# Side-chain replacements in a minibinder against a bacterial PAS domain

The target was a bacterial PAS domain-containing protein, possibly a single domain of it: MRQGPHDELPIDRLFEESSDPVYIIDPPRDRIVEANAAGCRMLEYTREELLATPISDIHPAELPQLQTFFDVALADGANWTIALSCRTKSGKFLPTELALYLLDTGKELYVVGLLRDRSEHRG

The starting design was a 92-residue minibinder: MRRRRMSKKVRRRAYKILKSVRRAGRYEARKFGDDDFKKEFDESVEEALELAEEAIEEYEGGNEDKAIRILIYAAIQLIIFLNEASDRFRRR

Computed backbone of the complex, before any changes:
């Protein structure tokens, strides 16, 4: 399966095949811009569905807390929490660990999110 | 003296992207207080930036979108590395 008219680069494959769920996020627009395979599986969305789903639908916790969490990452360059949960497409709530890292492209101000499901870790 | 040409737009975008990754890495390194980690991360970032800049320069021929894509995904891989390294310290 090809991804487009250009040759696939090794760096694209590393992103797609990483075992960590990874998302590229545009917080002011409440959108996920990109997600790898692990990220799609964790939230139970296809990539196409996930890019069309508002972040606020995935994090139905109090919006002021979510907004503050993103705002700190935008101001400080990173943030981390275990206090937020996410909701999968099937409606399951996952307690998560979420790390955010600023990615300023000069044209867009994105945040890279790394999400880990805490409900199934071994102690 | 003519190093400041029109292609500087692409280089400025590349510089901005790489600077944001370096900023995130320094923030995490300060939280750890581990000078060896910080040095290794900064060196890894510098090497990745230099390779990305060289790749972009070789690729520059009018395809700015592909050049920026290469750089963005390289930055994402460094972020994934940073998060894995940082995870060891968050669980203490």

Nothing was measured at the bench: the structures and the outcomes were all computed predictions.

The binder sat on the target through helices 1 and 3. In helix 1, R13, K16, I17 and S20 lay along target D104 to G106, where a strand runs into a loop, while binder R23 and Y27 reached target A75 to A78. Helix 3 laid Y73, I76, I79 and I80 across a hydrophobic surface that included target I11, F15, V22, I24, L103 and V112. Further along, binder E84, D87 and R91 faced the target's charged D20, E97 and R116. Both helices touched target Y101.

Each candidate carried one replacement in the template, meaning the best binder design up to that point.

## 1. R23K

The R23K variant was predicted to lose affinity for the target. In helix 1, R23 had hydrogen-bonded to the backbone of target A75, whereas lysine found no lasting contact. Positive charge alone seemed insufficient, perhaps because arginine reaches further and offers more hydrogen-bond donors.

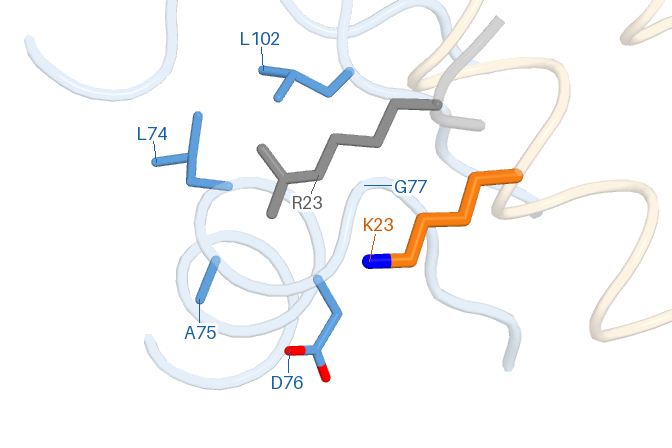
R23K near target A75, D76 and G77, with the old side chain gray, the new one orange and target residues blue. The close-ups each come from a single predicted structure, whose polar contacts are dashed; a bond that most other predictions lack is treated as absent in the text.

## 2. S20D

There was reason to expect that S20D made binding weaker. Aspartate kept the helix 1 serine's hydrogen bond to the backbone of target D104, but rested against target L103. Elsewhere, binder R23 and N83 lost their hydrogen bonds to the target. Placing a carboxylate against a leucine probably carried a desolvation cost.

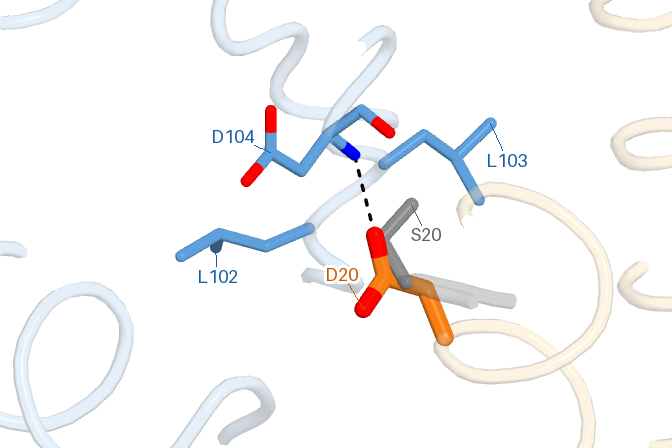
S20D beside target L102, L103 and D104.

## 3. D87H

For mutant D87H, predicted target binding was enhanced. In helix 3, D87 had formed a salt bridge with target R116 while sitting close to the like charge of target E97. Histidine hydrogen-bonded to that glutamate and lay against the arginine, which plausibly removed the repulsion while keeping both partners engaged. Binder R13 also gained a salt bridge with target E108. This candidate became the template.

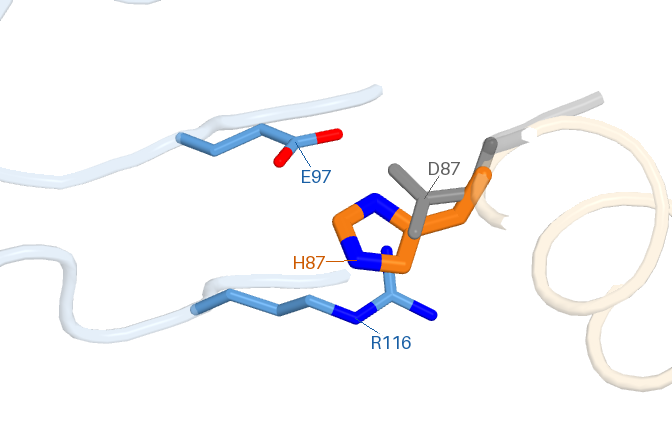
D87H with target E97 and R116.

## 4. R13E

With R13E in the binder, the complex was predicted to form far less readily. From helix 1, R13 had hydrogen-bonded to target T105, lain against target K107 and paired with target E108. Glutamate instead touched target L103 and D104, and the binder shifted position. The reversed charge probably suited neither the acidic partner nor the loop's backbone carbonyl.

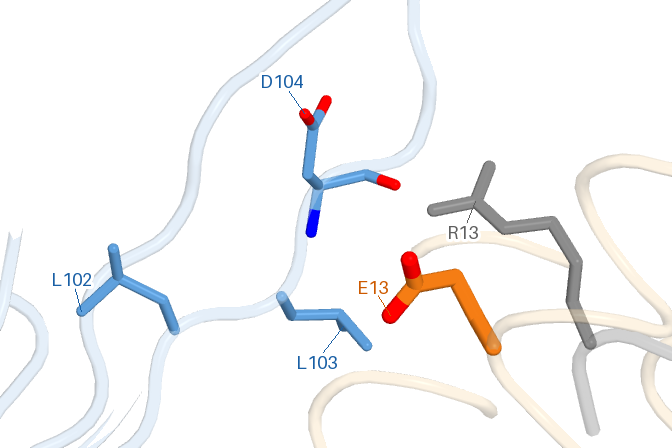
R13E near target L102, L103 and D104, with the old binder laid onto the new pose.

## 5. Y73F

All told, the Y73F variant bound about the same in the model. Phenylalanine in helix 3 covered target I11 and F15 just as tyrosine had, suggesting that the hydroxyl contributed little. The template kept Y73.

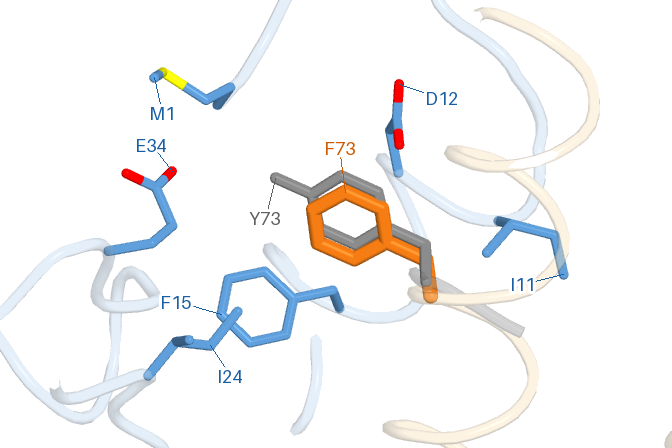
Y73F among target M1, I11 and F15.

## 6. R13Y

With R13Y, the binder was expected to hold the target less avidly. Tyrosine stayed against target T105 and K107, but lacked arginine's hydrogen bonds and its salt bridge to target E108. Taken with R13E, this suggested that losing the polar contacts was costly, and that introducing an acid cost more.

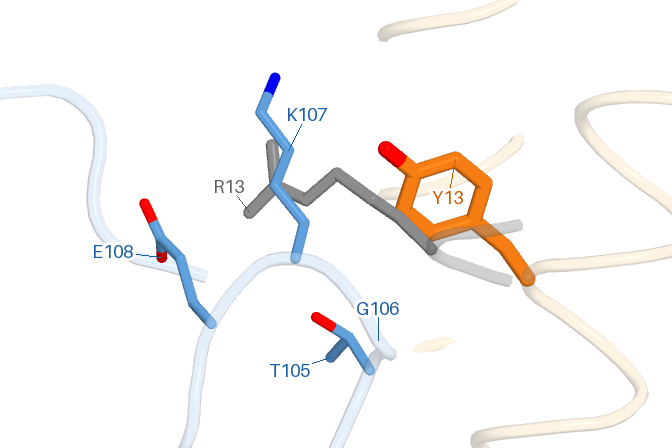
R13Y along target T105 to E108.

## 7. E84R

The E84R variant was predicted to keep roughly the template's affinity. E84 in helix 3 had sat near another acid, target D20. Arginine formed a salt bridge with it and a hydrogen bond to target S18. These favorable-looking contacts did not explain the unchanged result, and the replacement was not carried forward.

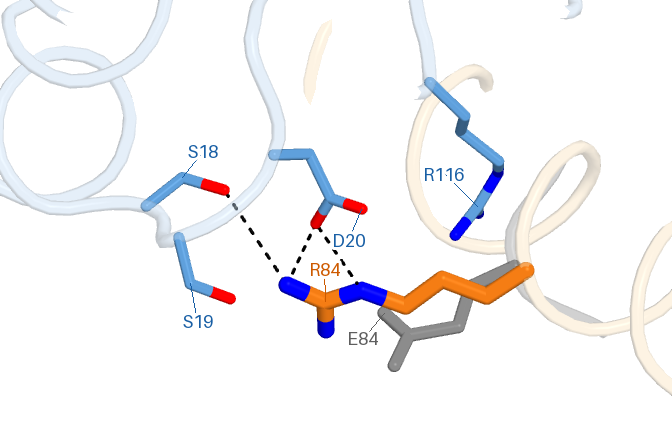
E84R near target S18, D20 and R116.

## 8. I17T

There was reason to expect that I17T made binding much weaker. In helix 1, I17 had rested on target T105 while its main chain hydrogen-bonded to that of target D104. Threonine lost both contacts and touched target L103 instead. The smaller, more polar side chain may have been unable to seat the helix against the loop.

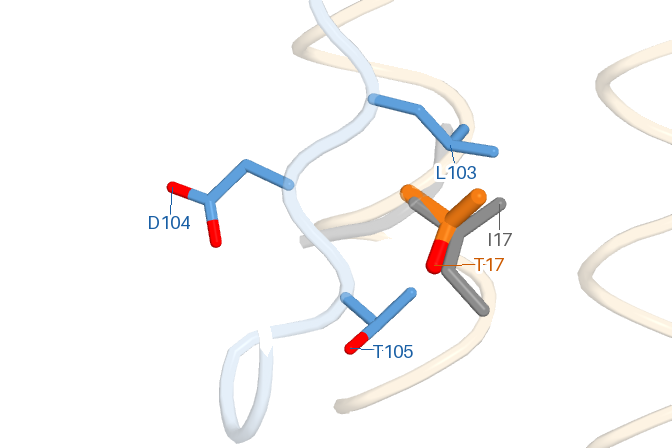
I17T beside target L103, D104 and T105.

## 9. A24H

For mutant A24H, computed target binding was greatly diminished. Both side chains touched target Y101 from helix 1, but with histidine, binder R13 and K16 lost contacts with the target loop. A likely reading was that the ring needed more room than the methyl group and disturbed the seating of the helix.

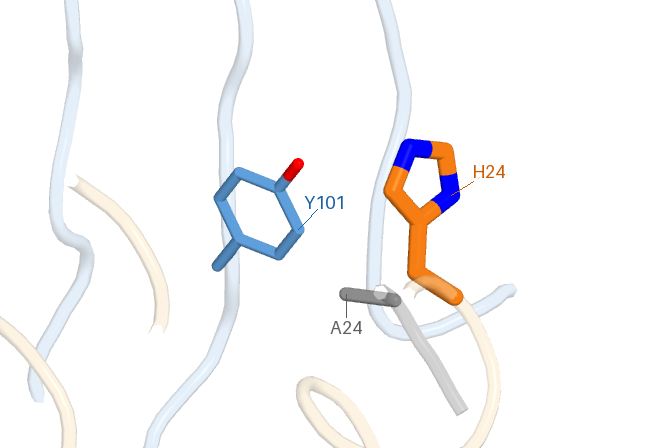
A24H at target Y101, with the old binder laid onto the new pose.

## 10. I17A

Once the binder carried I17A, its complex was predicted to form much less readily. Alanine kept the main-chain hydrogen bond to target D104 but no longer reached target T105, and binder R13 lost its salt bridge. Since threonine had also given up that packing, isoleucine's hydrophobic bulk appeared to matter.

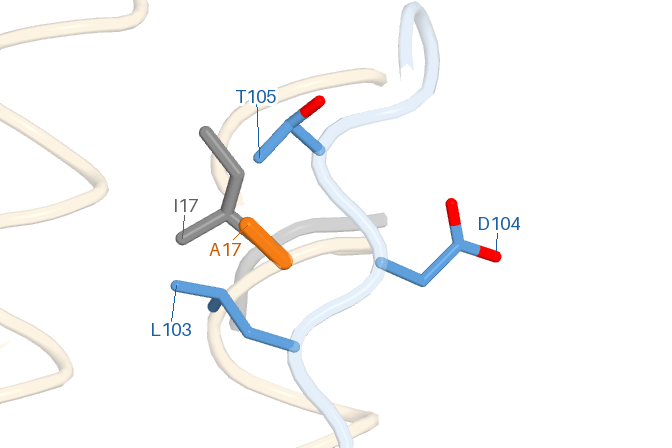
I17A beside target L103, D104 and T105.

## 11. R23E

All told, the R23E variant bound far more weakly in the prediction. Arginine had bonded to the backbone of target A75 and lain against target G77, whereas glutamate only grazed target D76. Like lysine, it lost the hydrogen bond. It also brought a negative charge near an aspartate, which could account for the larger penalty.

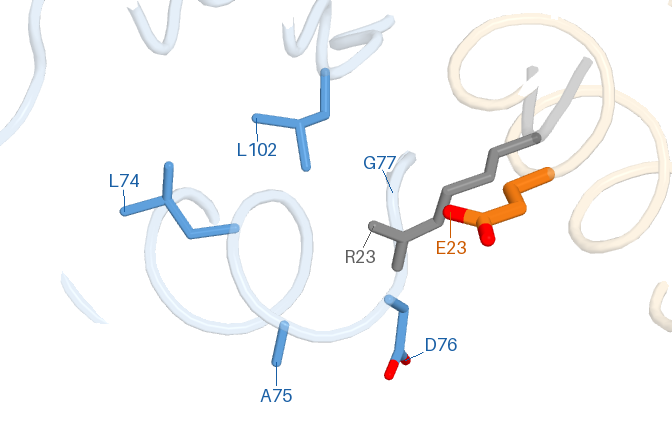
R23E near target A75, D76 and G77.

## 12. Y27Q

With Y27Q, the binder was expected to bind much less avidly. The helix 1 tyrosine had covered target A78 and N79, but glutamine settled on no target residue. Binder R13 also lost much of its hold on the loop. The broad ring may have helped steady the whole helix.

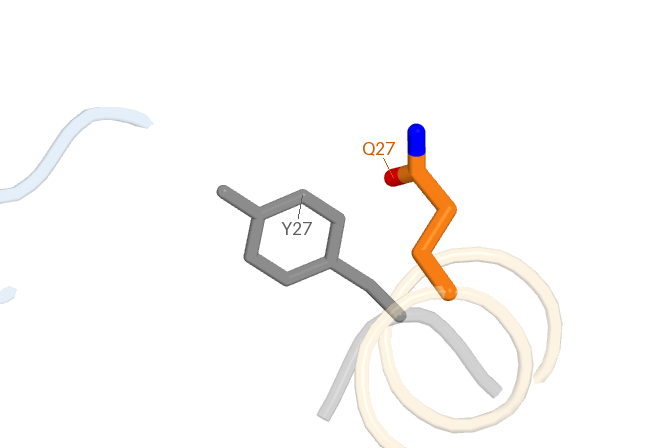
Y27Q, with the old binder laid onto the new pose and no target residue near enough to draw.

## 13. I76F

The I76F variant was predicted to lose affinity. From helix 3, I76 had nestled among target F15, I24, L103 and V112. Phenylalanine exchanged target F15 for target Y110, and binder Y73 also came away from F15. Both side chains are hydrophobic, so the difference probably lay in shape, with the rigid ring fitting less well.

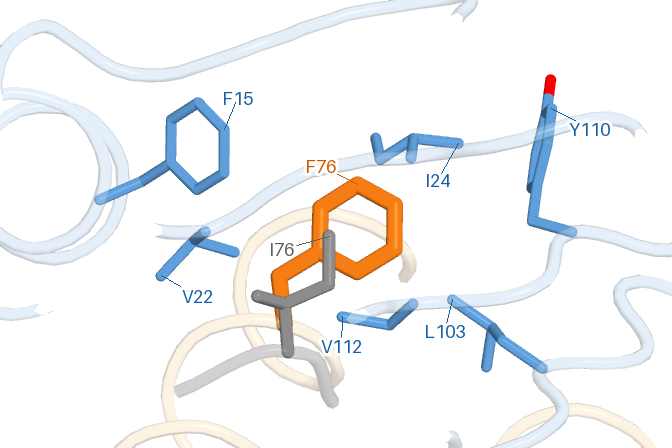
I76F among target F15, I24, L103, Y110 and V112.

## 14. Y73H

There was reason to expect that Y73H made binding neither appreciably stronger nor weaker. Histidine left target I11 and F15 for target P10, and binder I70 lost touch with target L9. Together with Y73F, this suggested a position tolerant of different rings. The template was unchanged.

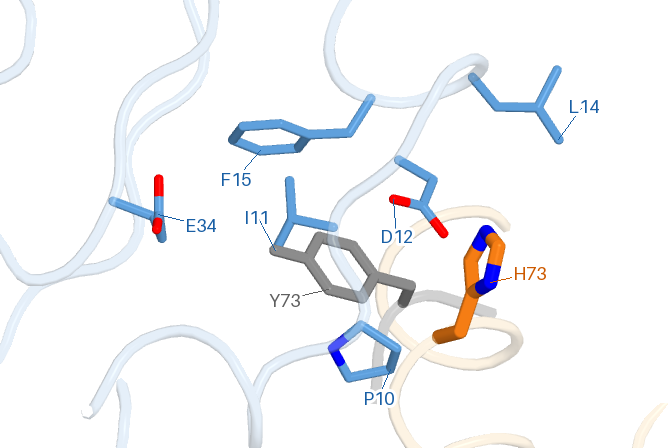
Y73H near target P10, I11 and F15.

## 15. K16R

For mutant K16R, modelled target binding was essentially preserved. Arginine reproduced the helix 1 lysine's salt bridge with target D104 and its contact with target G106. Either long cation seemed adequate, and the template retained K16.

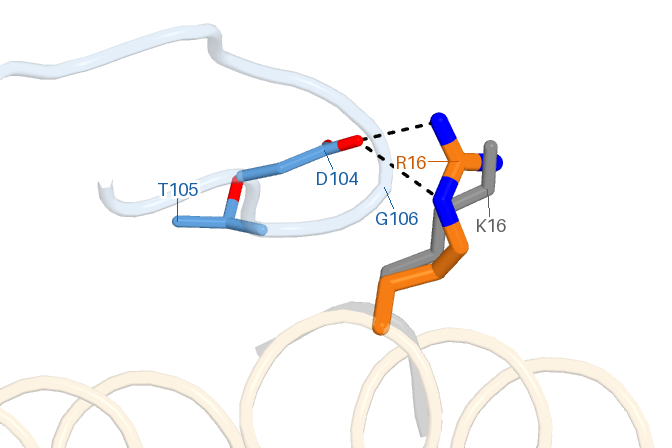
K16R beside target D104, T105 and G106.

## 16. N83D

With N83D in the binder, the complex was predicted to form far less readily. In helix 3, N83 had hydrogen-bonded to target Y101 and R116 and rested on target L114. Aspartate kept these neighbors and formed a salt bridge with the arginine, so the local contacts did not explain the loss. Partly burying a charge may have been costly, and the distant binder R13 also lost loop contacts.

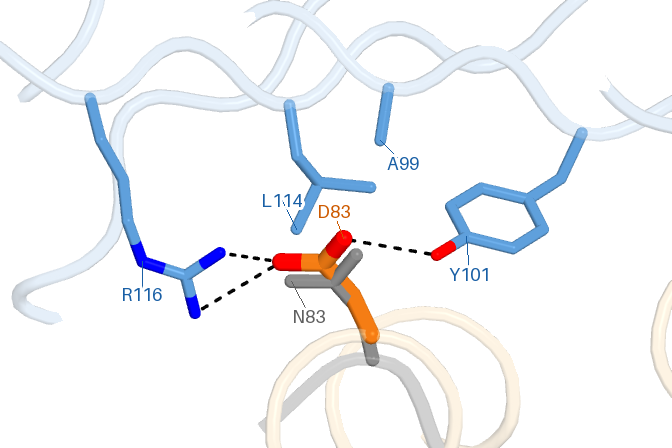
N83D among target A99, Y101, L114 and R116.

## 17. I79F

All told, the I79F variant bound more strongly in the model. I79 in helix 3 had touched target Y101 and V112, and phenylalanine kept both while reaching target L103. The larger ring appeared to fill the space over these strands more completely, and the gain came even though binder N83 lost its hydrogen bonds. This candidate, which also carried D87H, became the template.

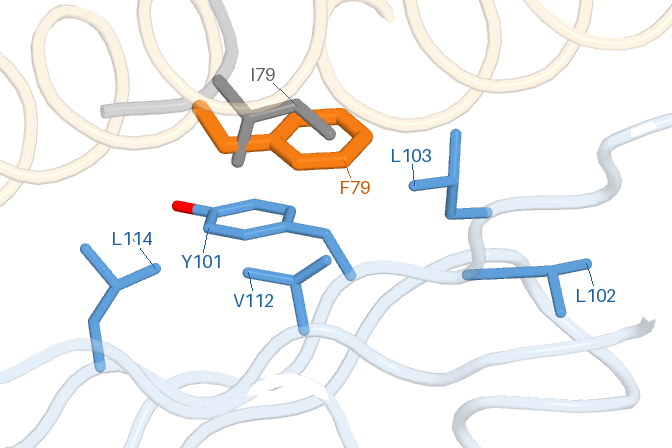
I79F among target Y101, L103 and V112.

## 18. S20K

With S20K, the binder was expected to bind far less avidly. Serine had sat against target L103 and bonded to the backbone of target D104. Lysine held no stable contact, the binder shifted, and its R13 lost the hydrogen bonds to target T105. Alongside S20D, this pointed to a close-fitting site unsuited to larger, charged side chains.

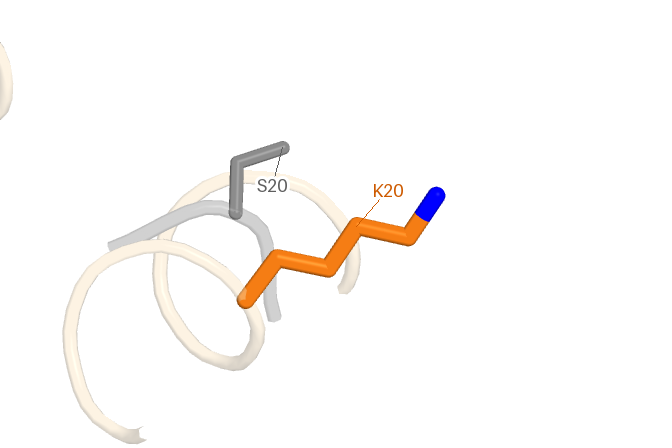
S20K, with the old binder laid onto the new pose and no target residue near enough to draw.

## 19. E28Q

The E28Q variant was predicted to keep about the same affinity as the template. Glutamine in helix 1 retained glutamate's hydrogen bond to target Y101, though not its packing there. The negative charge seemed dispensable, but the replacement was not adopted.

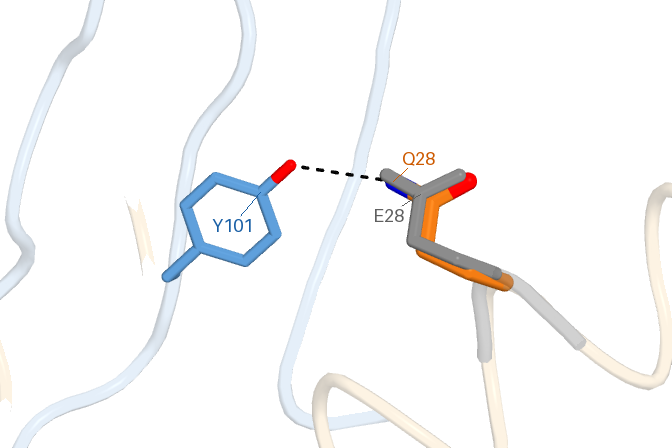
E28Q beside target Y101.

## The resulting design

The best design combined D87H and I79F: MRRRRMSKKVRRRAYKILKSVRRAGRYEARKFGDDDFKKEFDESVEEALELAEEAIEEYEGGNEDKAIRILIYAAIQLFIFLNEASHRFRRR

It was predicted to bind far better than the starting design, and its interface was modelled with confidence.

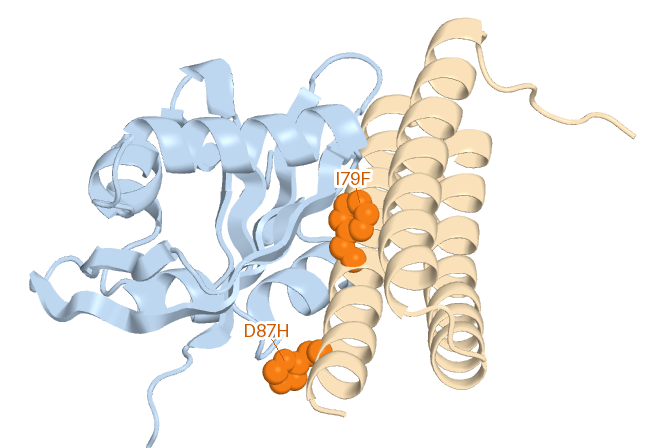
The whole final complex, with the target pale blue, the binder pale orange and the D87H and I79F side chains as orange spheres.

## What this target wanted from a binder

The predictions favored a hydrophobic center on helix 3, shaped to the target's strands. Phenylalanine suited binder position 79, over target Y101, L103 and V112, while branched isoleucine suited position 76 better than the same ring did. Near target E97 and R116, histidine was preferred to aspartate at binder position 87. At position 83, the neutral amide was strongly preferred to the acid.

On helix 1, the predictions favored a close grip on target D104 to E108, with arginine at binder position 13 for polar contacts, isoleucine at 17 for packing and a small serine at 20 for a backbone hydrogen bond. They also favored binder R23 at the backbone of target A75, a compact A24 against target Y101, and the Y27 ring over target A78 and N79. Binder positions 16, 28, 73 and 84 tolerated the replacements tried, without clear gain.

The predictions argued against acids at binder positions 13, 20, 23 and 83, lysine at 20 or 23, tyrosine at 13, extra bulk at 24 or 76, and smaller side chains at 17 or 27. A new salt bridge alone was no assurance of stronger predicted binding.